A threonine sits on an exposed helix of our target, an HPt domain-containing protein from Hansschlegelia plantiphila, with aliphatic, aromatic and charged side chains of a binder gathered around it. That binder is a 71-residue minibinder, and we are going to follow it one mutation at a time.

Here is the target: MMSDTSDHGAARARLSDSIAGIRARFVEGFAERAHELSALAREAGQPDGASARQTLRLKLHNLVGSAPTIGLPALGLRITQIEAALASAPPGSLDARLANRLAGEIEALAQDRNVLRQSNQ

And here is the starting design: MTKEEVIKRFTKELFHLRAISTVFGLDKYSDKELEELAEEIYEYFKNYIPDDFTDDDLAIFVLRYGFKLQQ

Computed backbone of the complex, before any changes:
Amino acid sequence: MMSDTSDHGAARARLSDSIAGIRARFVEGFAERAHELSALAREAGQPDGASARQTLRLKLHNLVGSAPTIGLPALGLRITQIEAALASAPPGSLDARLANRLAGEIEALAQDRNVLRQSNQ
Amino acid sequence: MTKEEVIKRFTKELFHLRAISTVFGLDKYSDKELEELAEEIYEYFKNYIPDDFTDDDLAIFVLRYGFKLQQ
């Protein structure tokens, strides 16, 4: 349908603008979100940390899906690596050294300009 | 937050997307079909919906589902 090309272009542009707004707000708030995730990682390292570990896993998994959706695939890849490290650890609370390492890696993401930069590729 | 409250929030977002875009074919959905779609989205994501769910998180879930359907 030749007449549909401009309709698809306008609709795609409106969707792209909506996603860009969501991305801008996400990036603006990511340092706070990273601080909260890092705190969860440290809680997961406490003797009774299994519940915090499950909450952290949920939130990381959601970020793995959300980041590429809003145009931050590099962030998505970094979160995937952290999620994999979390998943490979023995069940229950995390070893304290692993918990502190993951907390630090999460904090570092908030300062990494390359993972928070939009990718149009 | 209850299942019904989450579904109402998904429905409201779908009404918004229908109003601003023809993407995913939402402009062709009746109000009832959007409510049914909101339930479908809830069931797909229900084990991953966090307690501190924001409106942007909700919009992202809807977009993730829409892009999934196009695959």

Every structure and outcome here is computed, with nothing measured at the bench.

The threonine is the target's T69, and the side chains around it are I60, R64 and F67, from the binder's third helix. Along that helix, L63 rests on the target's I19, while D56 and D57 form salt bridges with the target's R25 and R33. The binder's first helix and the loop after it meet the target's R14 and L15. Another binder loop, carrying Y48 and D52, lies along the target's L58, K59, H61 and N62. We compare each mutant with the parent, meaning the best design so far.

We begin with I60L, which is predicted to be a weaker binder than the parent. The isoleucine nestles among the target's I22, S66, T69 and I70. Leucine keeps S66 and I70 and finds F26, but lets go of I22 and T69. Contacts come and go elsewhere too, and the losses include the backbone hydrogen bond from the binder's I20 to the target's R14. These side chains are isomers, so the position of the branch probably matters. We keep isoleucine.

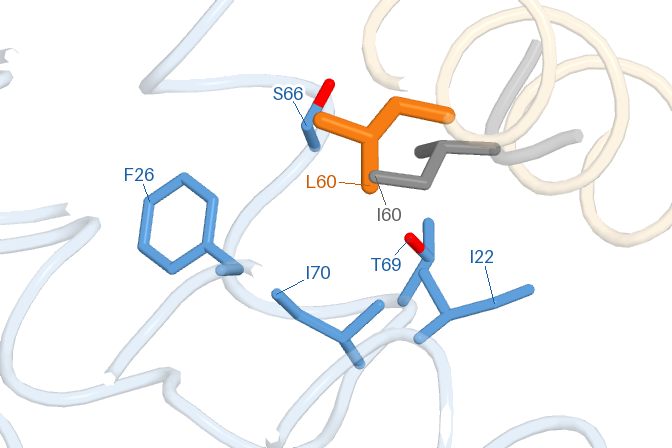
I60L, with the old side chain in gray, the new one in orange, and the target's I22, F26, S66, T69 and I70 in blue. Dashes in these pictures mark polar contacts in a single prediction; the text counts only contacts that most of the models share.

The modeled complex suggests that D56R greatly loosens binding. In the parent, this aspartate lies against the target's I22 and pairs with R25. The mutant cannot be placed on the target with confidence, so we have no new contacts to read. A plausible explanation is that a long, positive side chain now faces a positive partner. The aspartate stays.

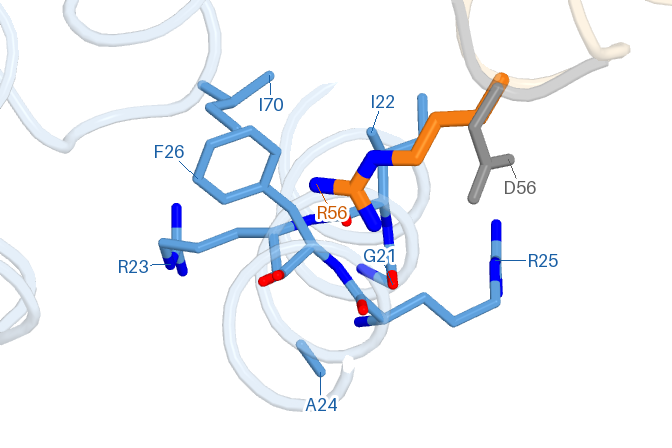
D56R, laid onto the parent's pose, near the target's I22, R23, R25 and F26.

Introduced into this binder, R64Y is a large predicted setback. The arginine lies across the target's G65 and T69, and with tyrosine there is no reliable pose. Glycine leaves the target's backbone exposed, and a flexible side chain may settle over it more easily than a rigid ring. We keep arginine.

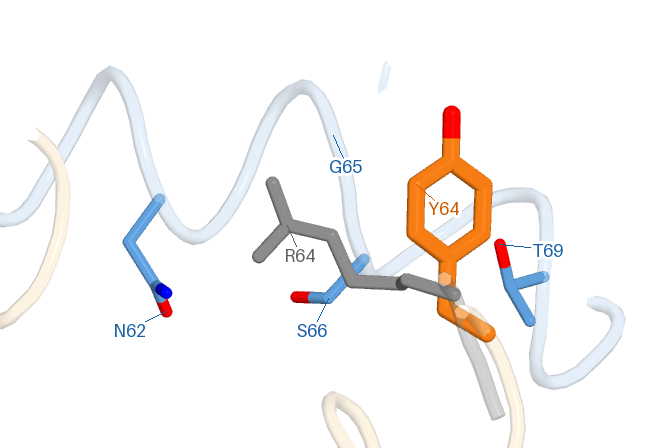
R64Y beside the target's N62, G65, S66 and T69.

After S21T, predicted binding improves. This serine, in the loop after the binder's first helix, only grazes the target's A11 and R14. Threonine makes a hydrogen bond to the backbone of A11 and presses against A11 and L15. Nearby, the binder's V23 gains contact with the target's R12, and its F24 with the target's L15. Threonine retains a hydroxyl and adds a methyl group, which may both supply packing and steady the loop. This mutant becomes the parent.

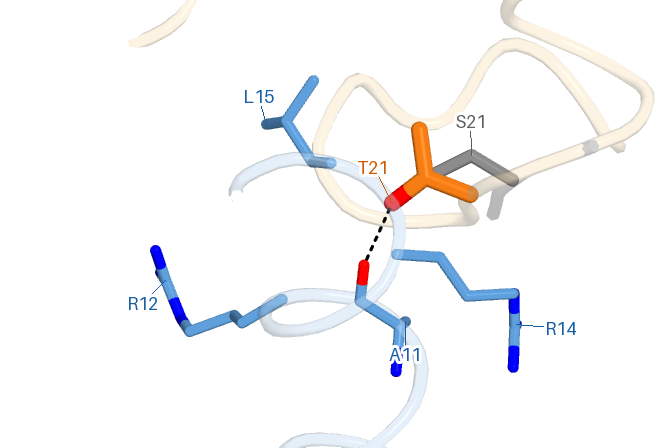
S21T with the target's A11, R12, R14 and L15.

Computationally, the mutant carrying T22V, next door, compares unfavorably with that new parent. The threonine just brushes the target's A11. Valine, with a methyl in place of the hydroxyl, leans on the target's H8, but the binder's T21 loses its packing against the target's L15. Perhaps the new contact comes at the price of a poorly seated loop. We leave it behind.

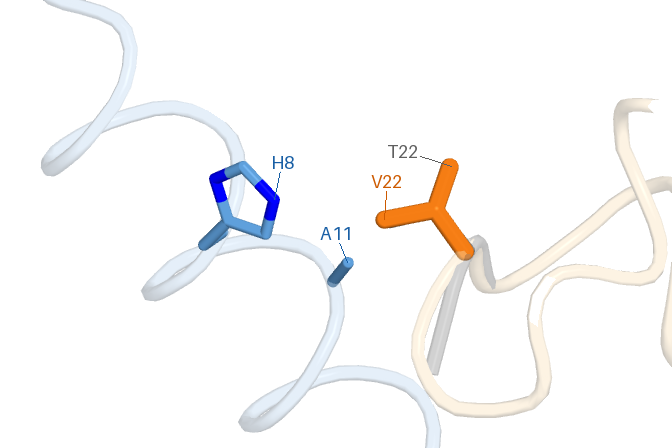
T22V near the target's H8 and A11.

The F67K mutant is expected to bind worse. In the parent, this ring on the third helix covers the target's I19 and T69, whereas lysine hardly reaches P68 and T69. A slender chain with a charged tip is probably a poor substitute for a broad nonpolar face, and phenylalanine stays.

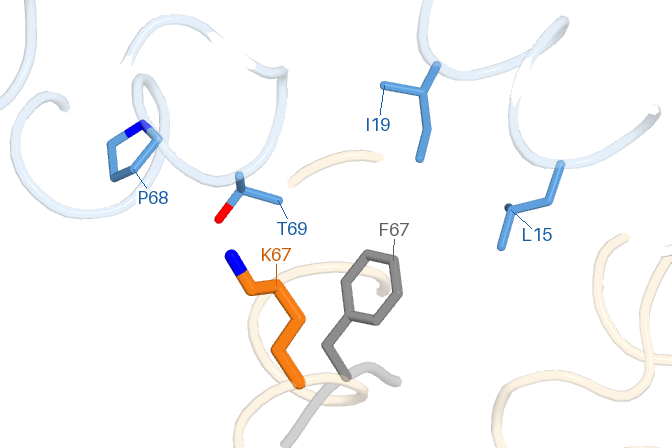
F67K among the target's L15, I19, P68 and T69.

N47G is predicted to be about as effective a binder as the parent. Asparagine at this loop position only skims the target's L58, and so does glycine. There seems to be little here for the interface to lose, and the parent is unchanged.

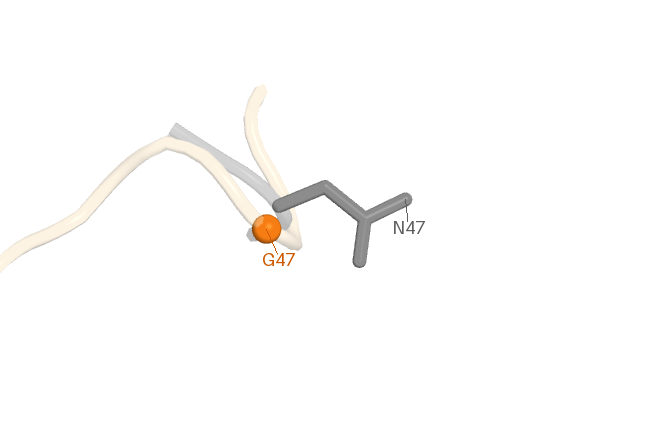
N47G, with no target residue close enough to be drawn.

The modeled complex suggests that F53M tightens binding. This position is in the loop before the third helix, and neither phenylalanine nor methionine makes a lasting contact with the target, so the contacts do not explain the gain. An effect on how the loop settles is possible, but that is a guess. We carry F53M forward along with S21T.

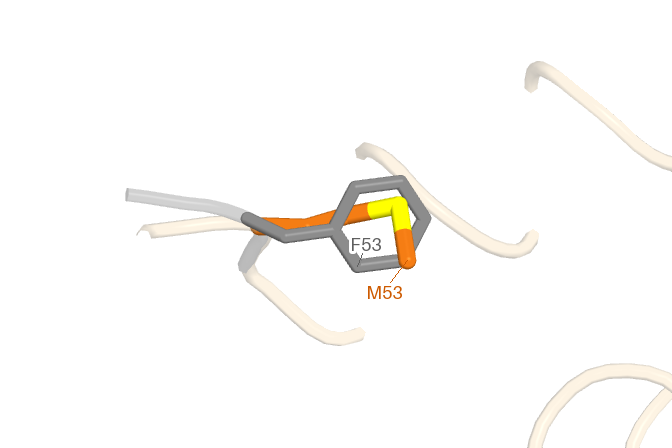
F53M, with no target residue near enough to appear.

Introduced into this parent, Y48W is a neutral change for predicted binding. The loop tyrosine rests on the target's L58 and H61 and has a backbone hydrogen bond to N62. Tryptophan preserves all of that and extends to the target's R57. The extra surface apparently adds little, so we stay with tyrosine.

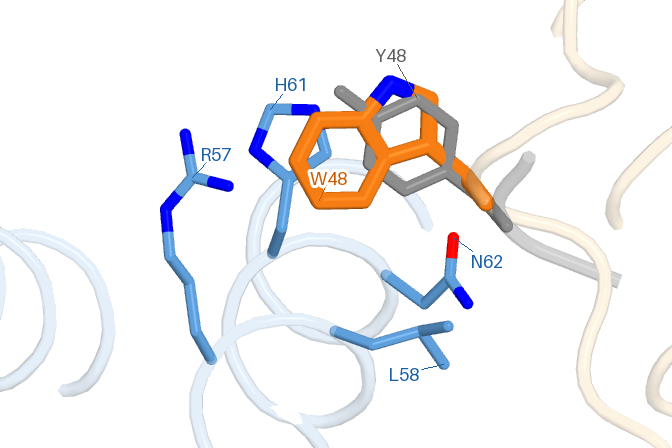
Y48W alongside the target's R57, L58, H61 and N62.

After L63T, computed binding falls sharply. The leucine reaches from the third helix to the target's I19, and the mutant has no dependable placement on the target. Threonine is shorter, more polar and branched close to the backbone, which helices tend to dislike. Any of these could contribute. Leucine stays.

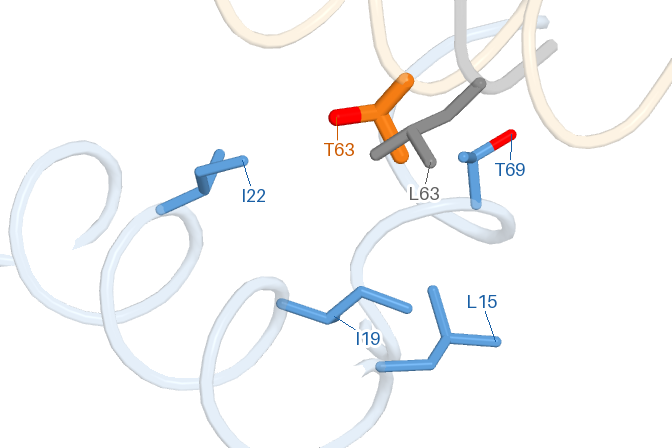
L63T facing the target's L15, I19, I22 and T69.

Computationally, the F24I mutant binds comparably to the parent. Either side chain at this loop position sits against the target's L15, which suggests that an aliphatic group can stand in for the ring. Elsewhere, the binder's R64 gains a hydrogen bond to the target's S66, while its D52 loses the salt bridge to the target's K59. The mutation is not kept.

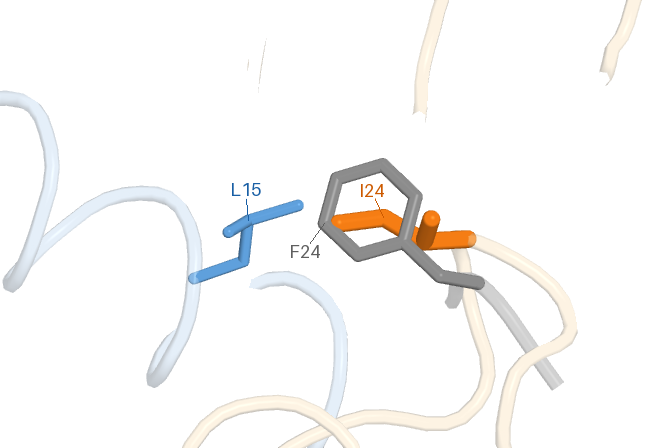
F24I next to the target's L15.

The L63V mutant is predicted to bind worse. Where leucine packs against the target's I19, valine makes only glancing contact with I19 and T69. Recall that threonine, of nearly the same shape, costs more. Together they suggest that this position needs leucine's reach, and that polarity adds a further penalty. Again we keep leucine.

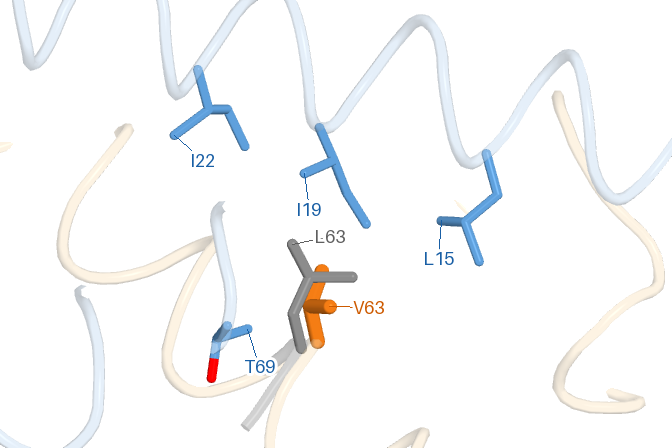
L63V with the target's L15, I19, I22 and T69.

As a variant of the parent, D57E is modeled as an equally effective binder. Both acids reach from the third helix to form a salt bridge with the target's R33, so that pairing seems to tolerate an extra methylene. The bridge between the binder's D52 and the target's K59 drops out, with no evident net cost. The parent stands.

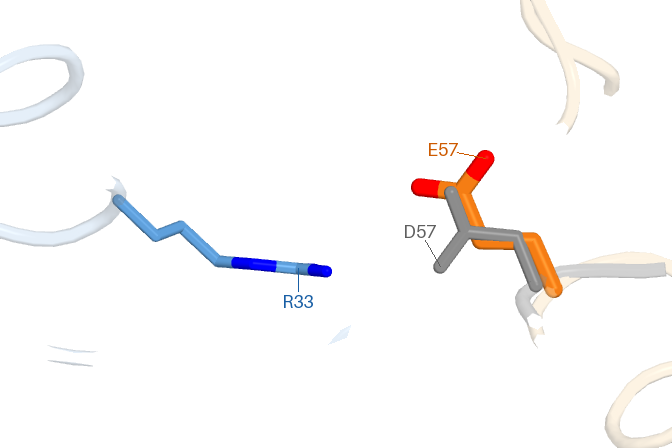
D57E opposite the target's R33.

The modeled complex suggests that F61M leaves binding essentially unchanged. The phenylalanine, also on the third helix, leans on the target's N62, which methionine scarcely meets. Meanwhile the binder's P50 picks up contact with the target's K59. Either these changes offset each other or the ring contributes little. We do not adopt it.

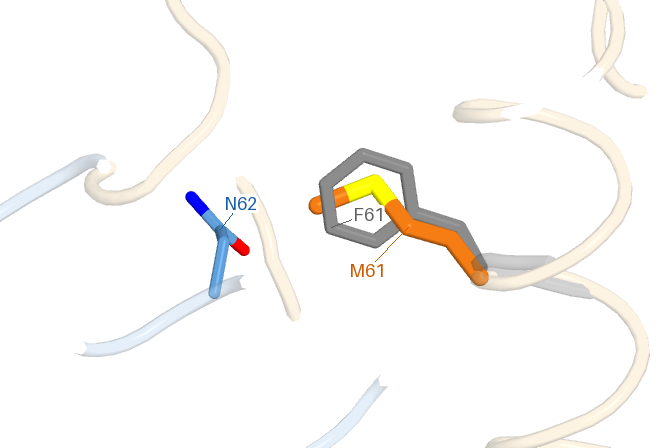
F61M beside the target's N62.

Introduced into this binder, D56W is a major setback for predicted binding. We give up the aspartate that touches the target's I22 and pairs with R25, and no trustworthy pose emerges. Tryptophan is uncharged, so repulsion cannot account for both this result and the arginine one. What the two share is bulk and the loss of the acid. Aspartate remains.

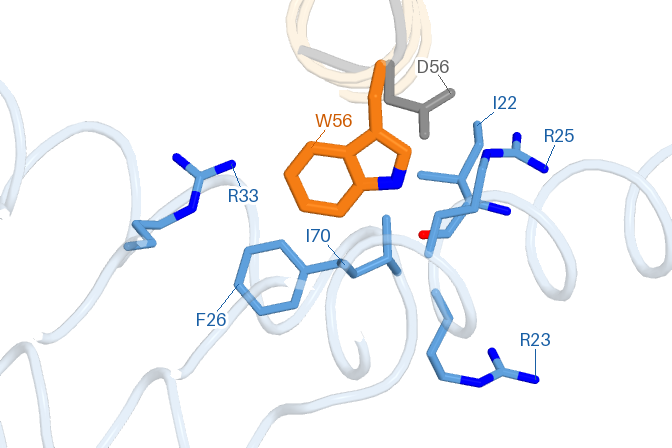
D56W, laid onto the parent's pose, near the target's I22, R25, F26 and R33.

After Y48D, predicted binding is about the same. Aspartate loses the ring's packing on the target's L58 and H61, and the binder's F61 comes away from the target's N62. Yet position 48 keeps its backbone hydrogen bond to N62. Tyrosine, tryptophan and aspartate all make that bond, so the backbone may matter more here than the side chain. We keep the parent.

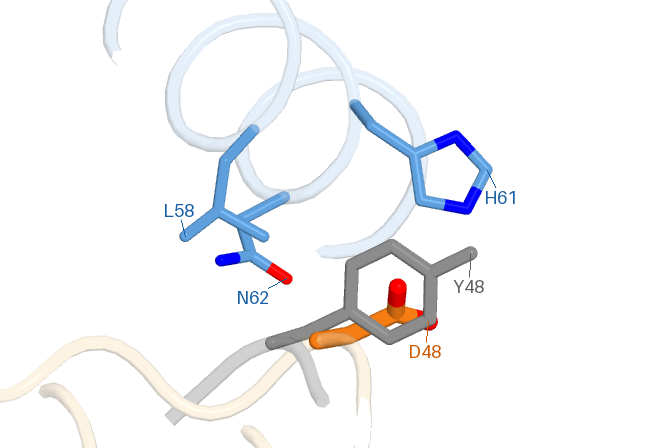
Y48D near the target's L58, H61 and N62.

Computationally, the mutant carrying D56N is on a par with the parent. The salt bridge to the target's R25 is gone, but asparagine packs against I22 and R25 and hydrogen bonds to the backbone of I22. The binder's A59 also comes to rest on that isoleucine. So the charge appears replaceable, and size becomes the likelier reason for the arginine and tryptophan results. We continue with aspartate.

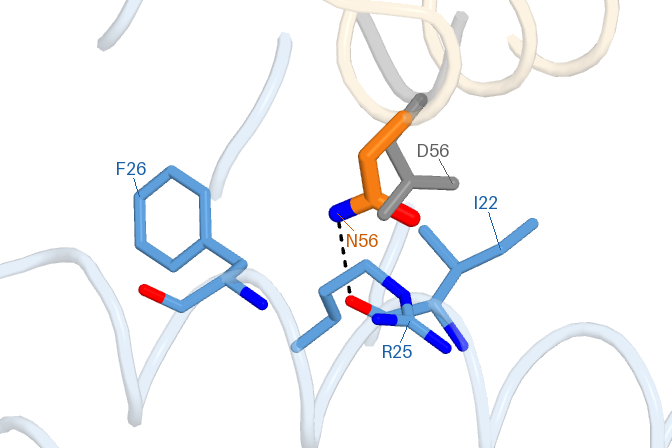
D56N with the target's I22, R25 and F26.

The P50E mutant is predicted to bind better. Proline, in the loop before the third helix, makes only faint contact with the target's K59 and N62. Glutamate lies along L58 and K59, forms a salt bridge with K59 and hydrogen bonds to N62. Its methylenes and carboxylate seem well matched to this partly nonpolar, partly charged patch. In the other loop, packing on the target's A11 passes from the binder's T21 to its V23. We keep this mutation.

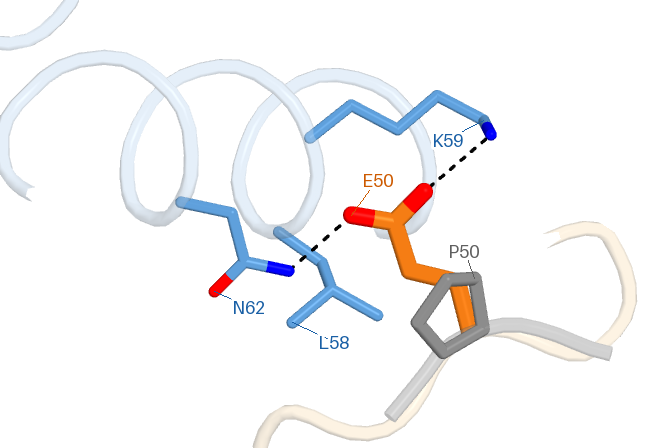
P50E against the target's L58, K59 and N62.

That brings us to the best design overall, which carries S21T, F53M and P50E. It is predicted to bind far better than the starting design, and its interface is modeled with confidence.

Here is its sequence: MTKEEVIKRFTKELFHLRAITTVFGLDKYSDKELEELAEEIYEYFKNYIEDDMTDDDLAIFVLRYGFKLQQ

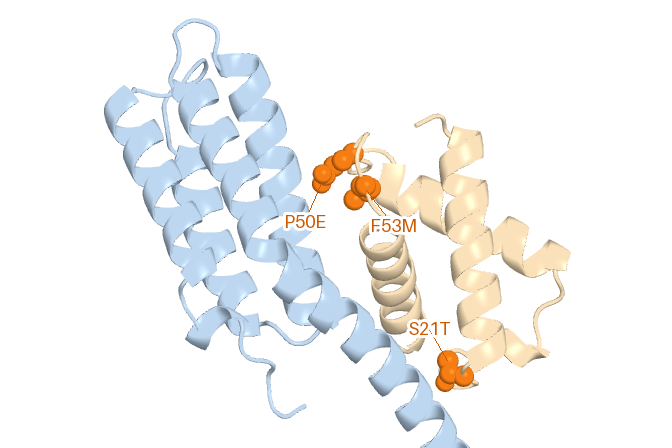
The whole final complex, with the target in pale blue, the binder in pale orange, and the side chains changed by S21T, P50E and F53M as orange spheres.

So what does this target want? The predictions favor a binder whose third helix carries the interface with closely fitting side chains. That means isoleucine at 60, among the target's I22, S66, T69 and I70, and leucine at 63, long enough to reach the target's I19. It means arginine at 64 over the target's G65 and T69, and phenylalanine at 67 against its L15, I19 and T69. Binder position 56 does best with a compact polar residue, aspartate or asparagine, and either acid serves at 57, opposite the target's R33.

In the binder's loops, the predictions favor side chains that combine packing with a polar bond: threonine at 21 for the target's A11 and L15, and glutamate at 50 for its L58, K59 and N62. They also favor methionine at 53, for reasons the contacts leave open. Binder positions 24, 47, 48 and 61 tolerate the substitutions we have seen. What the predictions tell us to avoid is bulk at 56, leucine at 60, a short branched residue at 63, tyrosine at 64, lysine at 67 and valine at 22.